Changes to a minibinder against a Clostridiaceae phosphoesterase

The target was a phosphoesterase from Clostridiaceae, with the sequence: MKILVMSDTHGMIDLDKEILEKIDQMDLLIHLGDHYKDALYLGKLKNIKVRAVKGNCDRENVEEEIILELGKHKIFLTHGHQYGVKLNLTRLYYKALELGCNVALFGHTHMPVNMKYDDILIMNPGSLSKPRGGAKASYGIIEIEEENIKSEIIEI

The starting binder had the sequence: NKEEKIRRITKYFEIELQLTYPLFLYNYKYWKKHGNEERIKENFEEFIEIIILQIKSFIRKLRKVL

All structures and binding effects described here were computed, and none was measured.

In the first step, where Tyr12 to Met and Leu19 to Thr were made in the binder's first helix, predicted affinity dropped sharply. Tyr12 had rested against Thr90 and Tyr94 on a target helix, which Met only grazed. Thr19 made a hydrogen bond to target Thr90 but lacked the leucine's contact with target Tyr93. The lost nonpolar surface probably outweighed the new bond, though either change could have been responsible.

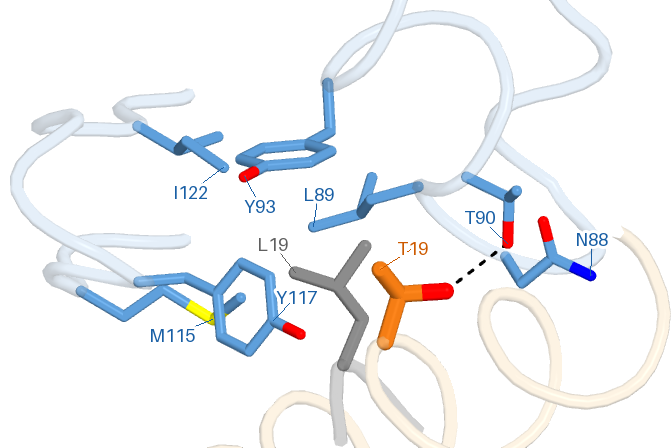
Leu19 to Thr near target Thr90, Tyr93 and Tyr117, with the old side chain gray, the new one orange and target residues blue. Only one of the repeated predictions is pictured each time, with dashes for its possible hydrogen bonds; the text follows the consensus of the predictions, so the two can differ.

When Tyr12 to Ala and Tyr26 to Glu were put into the binder, predicted affinity fell steeply. The variant could not be placed reliably on the target. Two aromatic contacts had been removed at once: Tyr12 against the target helix, and Tyr26 against target Pro112, Val113 and Asn114. A methyl group and a charged side chain were unlikely to replace those broad faces.

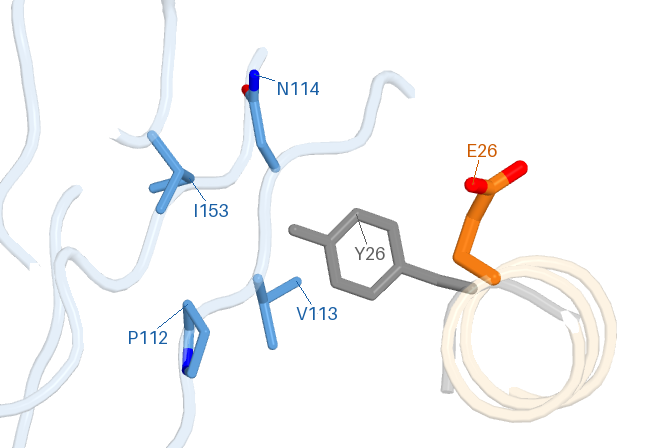
Tyr26 to Glu, laid onto the earlier design's pose, beside target Pro112, Val113 and Asn114.

The next step evaluated Tyr26 to Phe alone. This binder was predicted to bind about as strongly as the working design, and the change was not kept. Phe lay against the same three target residues, suggesting that the ring made the contact and the hydroxyl added little.

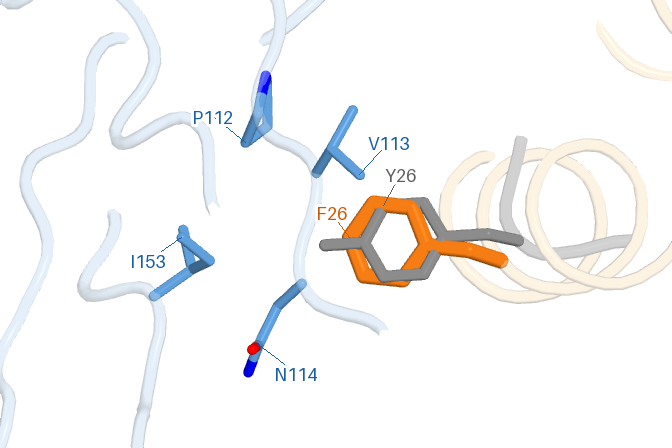
Tyr26 to Phe beside target Pro112, Val113 and Asn114.

Where Ile15 to Val and Leu23 to Gln were made together, modelled affinity declined. Val15 kept the contacts with target Tyr93, Tyr94 and Tyr117. Leu23 had sat against target Leu89, Val113 and Met115, whereas Gln only brushed the first two. A polar amide on this nonpolar patch was the likelier cause, although the step did not separate the changes.

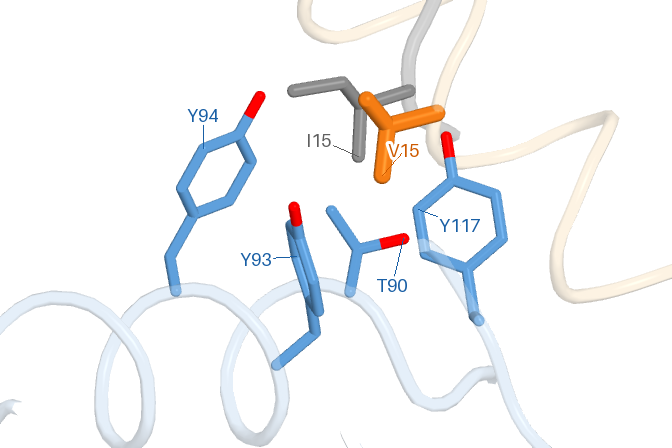
Ile15 to Val among target Tyr93, Tyr94 and Tyr117.

When Leu19 to Tyr was put into the binder, expected affinity fell a long way. No dependable bound structure emerged. Leucine had fitted among target Thr90, Tyr93 and Tyr117, and a rigid phenol ring may have been too large for that space.

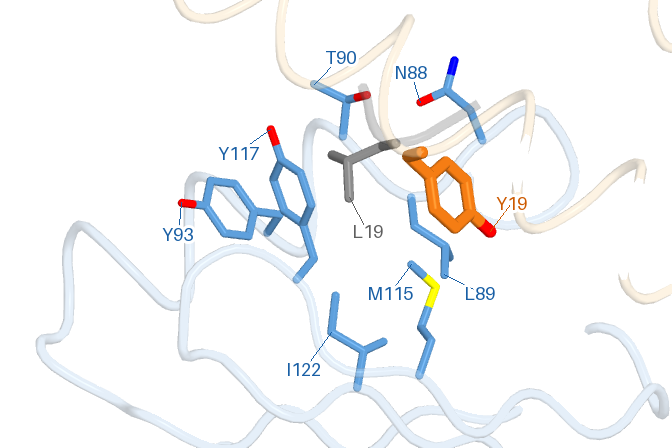
Leu19 to Tyr among target Thr90, Tyr93 and Tyr117.

Leu23 to Met was evaluated next, and this binder was predicted to bind more weakly than the working design. Met still reached target Leu89 and Val113 but missed Met115. Since both side chains are nonpolar, the branched shape of leucine seemed to suit the patch better than a flexible, unbranched chain.

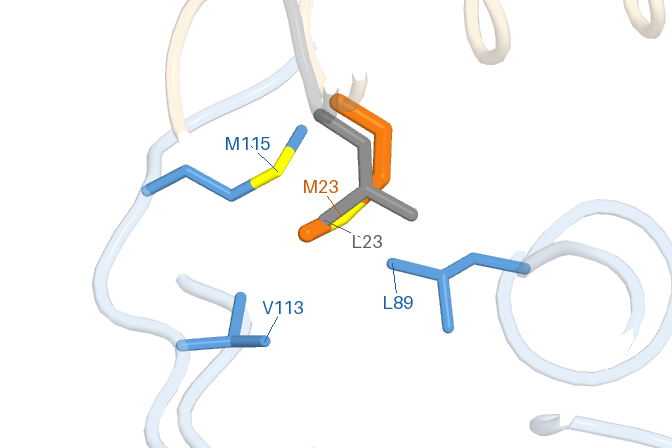
Leu23 to Met near target Leu89, Val113 and Met115.

Where Tyr12 to Trp was made, computed affinity went down. Trp met target Thr90 and Tyr94 just as Tyr had, so the contacts did not explain the loss. The larger ring found no additional partner.

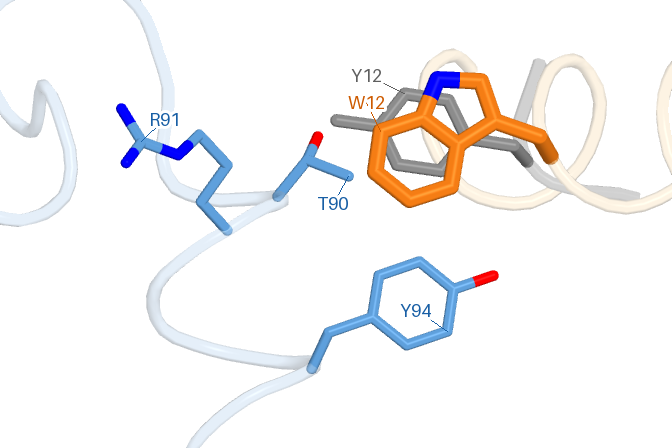
Tyr12 to Trp beside target Thr90, Arg91 and Tyr94.

When Gln18 to Glu and, in the second helix, Ile50 to Val were put into the binder, predicted affinity rose. Glu18 kept the hydrogen bond to target Tyr117, and a carboxylate is a good acceptor for a phenolic hydroxyl. Val50 settled against target Leu87, which Ile had hardly reached. Binder Glu42 and Glu46 also formed salt bridges with target Arg132. The gain could not be assigned to either change, and both entered the working design.

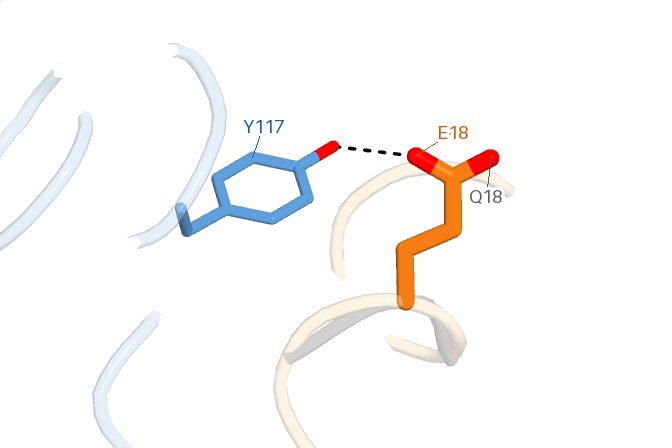
Gln18 to Glu beside target Tyr117.

The following step evaluated Tyr12 to Trp with Tyr30 to Val. This binder was predicted to bind far more weakly than the working design, and its position on the target was uncertain. Tyr30 had lain against target Met111, Pro112 and Ala135 while forming hydrogen bonds to Glu155 and the Lys136 backbone. Valine has neither that reach nor a hydroxyl, which probably compounded the cost already seen for Trp12.

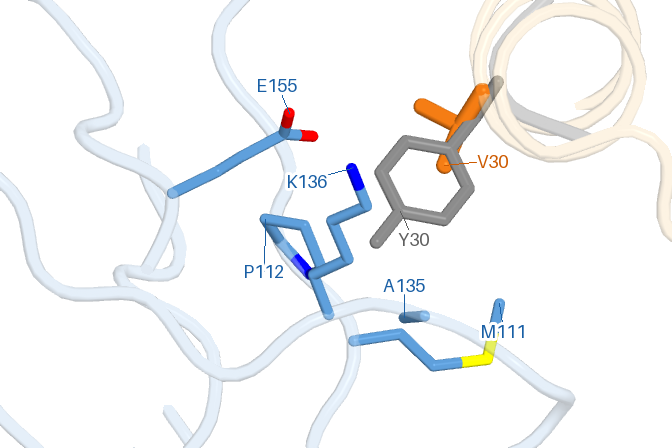
Tyr30 to Val near target Pro112, Ala135, Lys136 and Glu155.

Where Ile15 to Gln was made, modelled affinity dropped heavily. Gln formed a hydrogen bond to target Tyr94 but gave up the contact with Tyr93, and the salt bridge from binder Glu42 to target Arg132 disappeared. These target rings apparently favored a nonpolar neighbor over a hydrogen-bonding one.

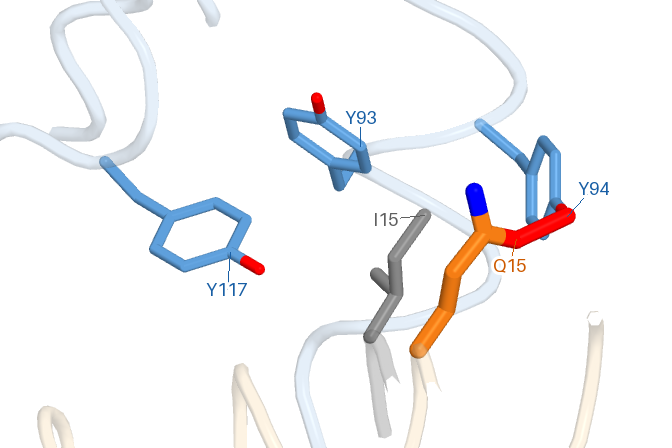
Ile15 to Gln among target Tyr93, Tyr94 and Tyr117.

When Glu18 to Leu and Trp31 to Phe were put into the binder, expected affinity fell sharply. Leu18 still touched target Tyr117 but could not form a hydrogen bond with it. Trp31 had covered target loop residues Met111, Gly134 and Ala135, whereas the smaller Phe only skimmed these loops. Binder Glu42 again lost its salt bridge. Either change, or both, could have accounted for the fall.

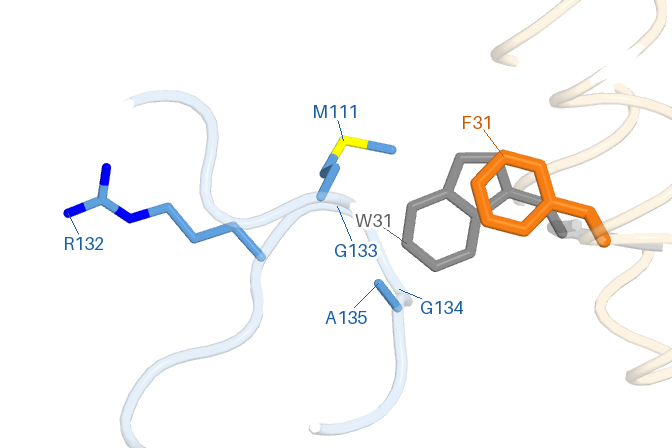
Trp31 to Phe near target Met111, Gly133, Gly134 and Ala135.

Glu18 to Pro was then evaluated with Glu42 to Tyr. Predicted binding was much weaker than for the working design, and the complex could not be modelled with confidence. The changes removed the groups that had bonded to target Tyr117 and Arg132. Proline also lacks a backbone amide hydrogen and may have distorted the binder's first helix.

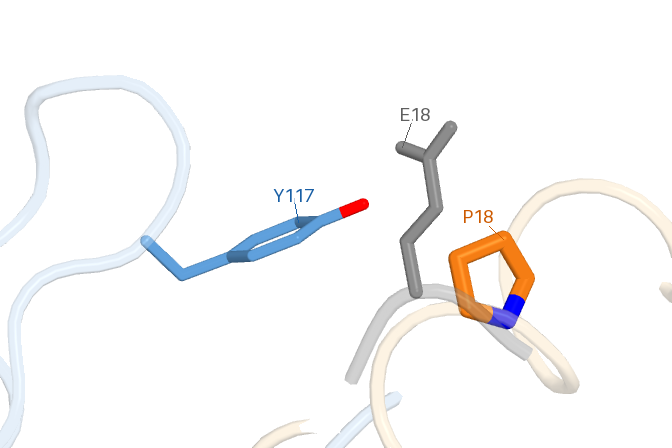
Glu18 to Pro beside target Tyr117.

Where Ile15 to Val was made alone, computed affinity climbed, and the change was carried into the working design. Val kept target Tyr93 and Tyr94 and also reached Tyr117, which Ile15 had not contacted in the working design. The shorter nonpolar side chain may have let the helix sit closer. This pointed to Gln23 as the liability in the earlier pairing, though the background had since changed.

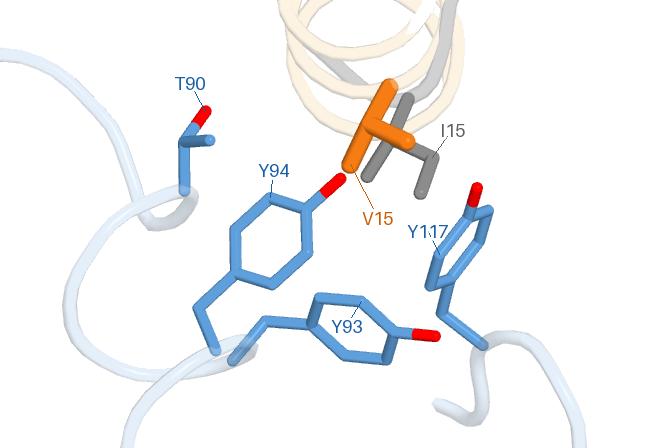
Ile15 to Val among target Tyr93, Tyr94 and Tyr117.

When Pro22 to Leu was put into the binder, predicted affinity rose, and this variant became the working design. Pro had made only a glancing contact with target Met115, while Leu lay against both Met115 and Tyr117 on the target strand. Leucine probably helped by covering more nonpolar surface, and perhaps by regularizing the helix. Binder Tyr26 lost a hydrogen bond to the target Asn114 backbone along the way.

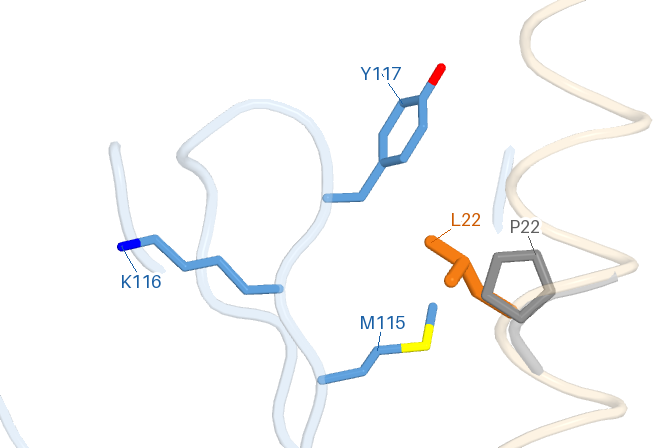
Pro22 to Leu beside target Met115, Lys116 and Tyr117.

Tyr26 to Phe was evaluated again in this background. The binder was predicted to bind about as well as the working design, so Tyr stayed. The ring kept target Pro112, Val113 and Asn114, and a salt bridge from binder Lys33 to target Glu155 appeared without evident benefit.

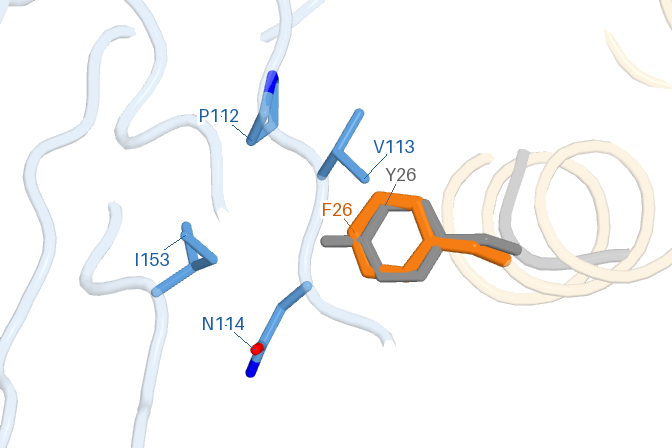
Tyr26 to Phe beside target Pro112, Val113 and Asn114.

Where Glu18 to Gln and Tyr30 to Ile were made, modelled affinity decreased. Gln18 preserved the hydrogen bond to target Tyr117. Ile30 scarcely reached target Glu155 and lost both of tyrosine's hydrogen bonds, along with its contacts to target Pro112 and Ala135. The contacts implicated position 30, but reverting Glu18 may also have mattered.

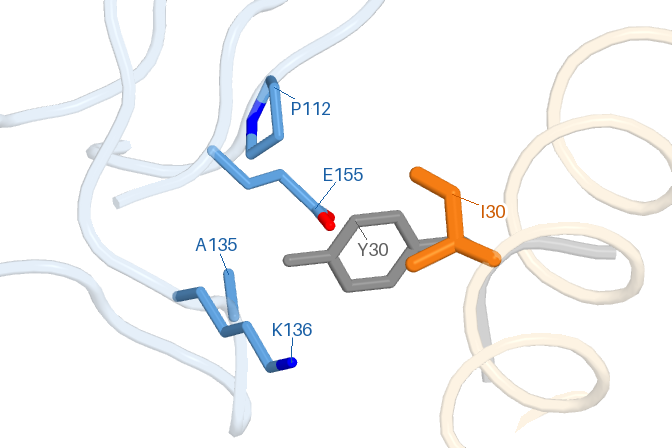
Tyr30 to Ile near target Pro112, Ala135, Lys136 and Glu155.

When Leu23 to Gln and Asn27 to Tyr were put into the binder, expected affinity roughly held, and neither change was kept. Gln23 touched target Leu89 in place of Val113. Asn27 had no consistent partner, but Tyr27 lay against target Met111 and Pro112 and made a hydrogen bond to the Pro112 backbone, while binder Trp31 lost Met111. The new ring may have offset a cost from Gln23, although it was never tried alone.

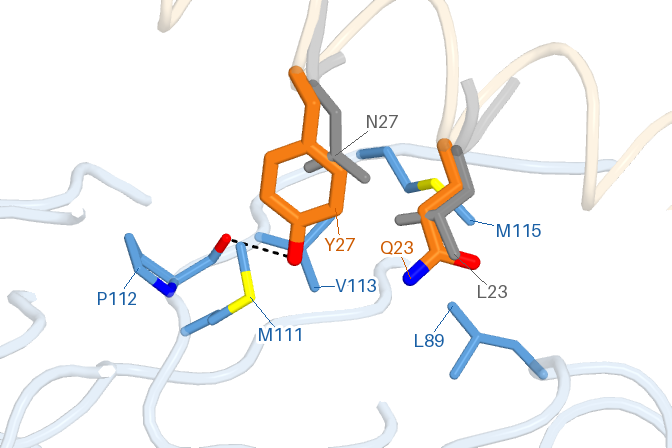
Leu23 to Gln and Asn27 to Tyr near target Leu89, Met111, Pro112 and Val113.

Ile6 to Val was evaluated, and this binder was predicted to bind about as strongly as the working design. Neither side chain, near the start of the first helix, made a lasting contact with the target. Ile was retained.

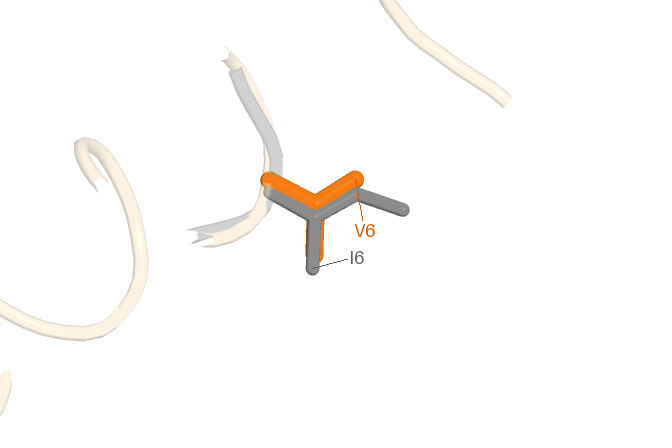
Ile6 to Val, with no target residue close enough to be drawn.

Where Arg39 to Met was made in the second helix, computed affinity was essentially preserved, and Arg stayed. Arg had donated a hydrogen bond to the target Gly133 backbone, while Met only brushed target Arg132 and Gly133. That bond seemed dispensable, unless the contact gained between binder Tyr30 and target Met111 compensated for it.

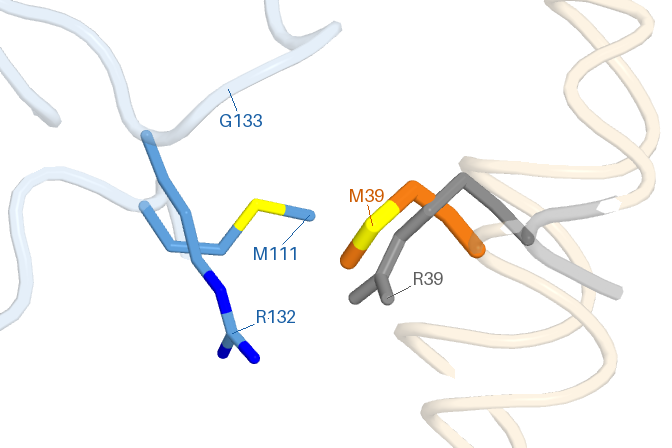
Arg39 to Met near target Arg132 and Gly133.

The best design overall carried Ile15 to Val, Gln18 to Glu, Pro22 to Leu and Ile50 to Val. It was predicted to bind far more strongly than the starting binder, with a confidently modelled interface. Its sequence was: NKEEKIRRITKYFEVELELTYLLFLYNYKYWKKHGNEERIKENFEEFIEVIILQIKSFIRKLRKVL

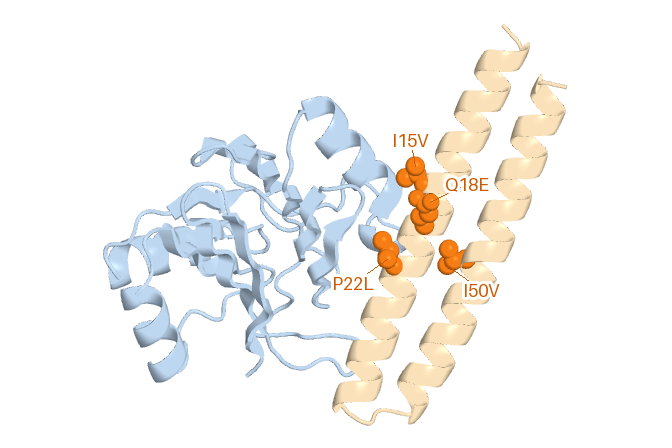
The final complex, with the target pale blue, the binder pale orange and the side chains that differ from the start shown as orange spheres.

The predictions favored a binder whose first helix laid well-fitted nonpolar side chains along the target surface formed by Thr90, Tyr93, Tyr94, Val113, Met115 and Tyr117. That meant Tyr at binder position 12, a small branched Val at 15, and Leu at 19, 22 and 23. Position 18 appeared to suit a hydrogen-bond partner for target Tyr117, with Glu adopted together with Val50. Farther along, the favored designs had Tyr or Phe at 26 against target Pro112 to Asn114, Tyr at 30 reaching Lys136 and Glu155, and Trp at 31 over the loops around Met111 and Gly134, though the last two were only changed in pairs. Positions 6 and 39 tolerated the replacements tried.

The predictions argued against larger rings at 12 or 19, a polar side chain at 15 even when it gained a hydrogen bond, and Met at 23. Less directly, they disfavored giving up the rings at 12, 26 and 30, shrinking Trp31, and placing proline within the binding helix.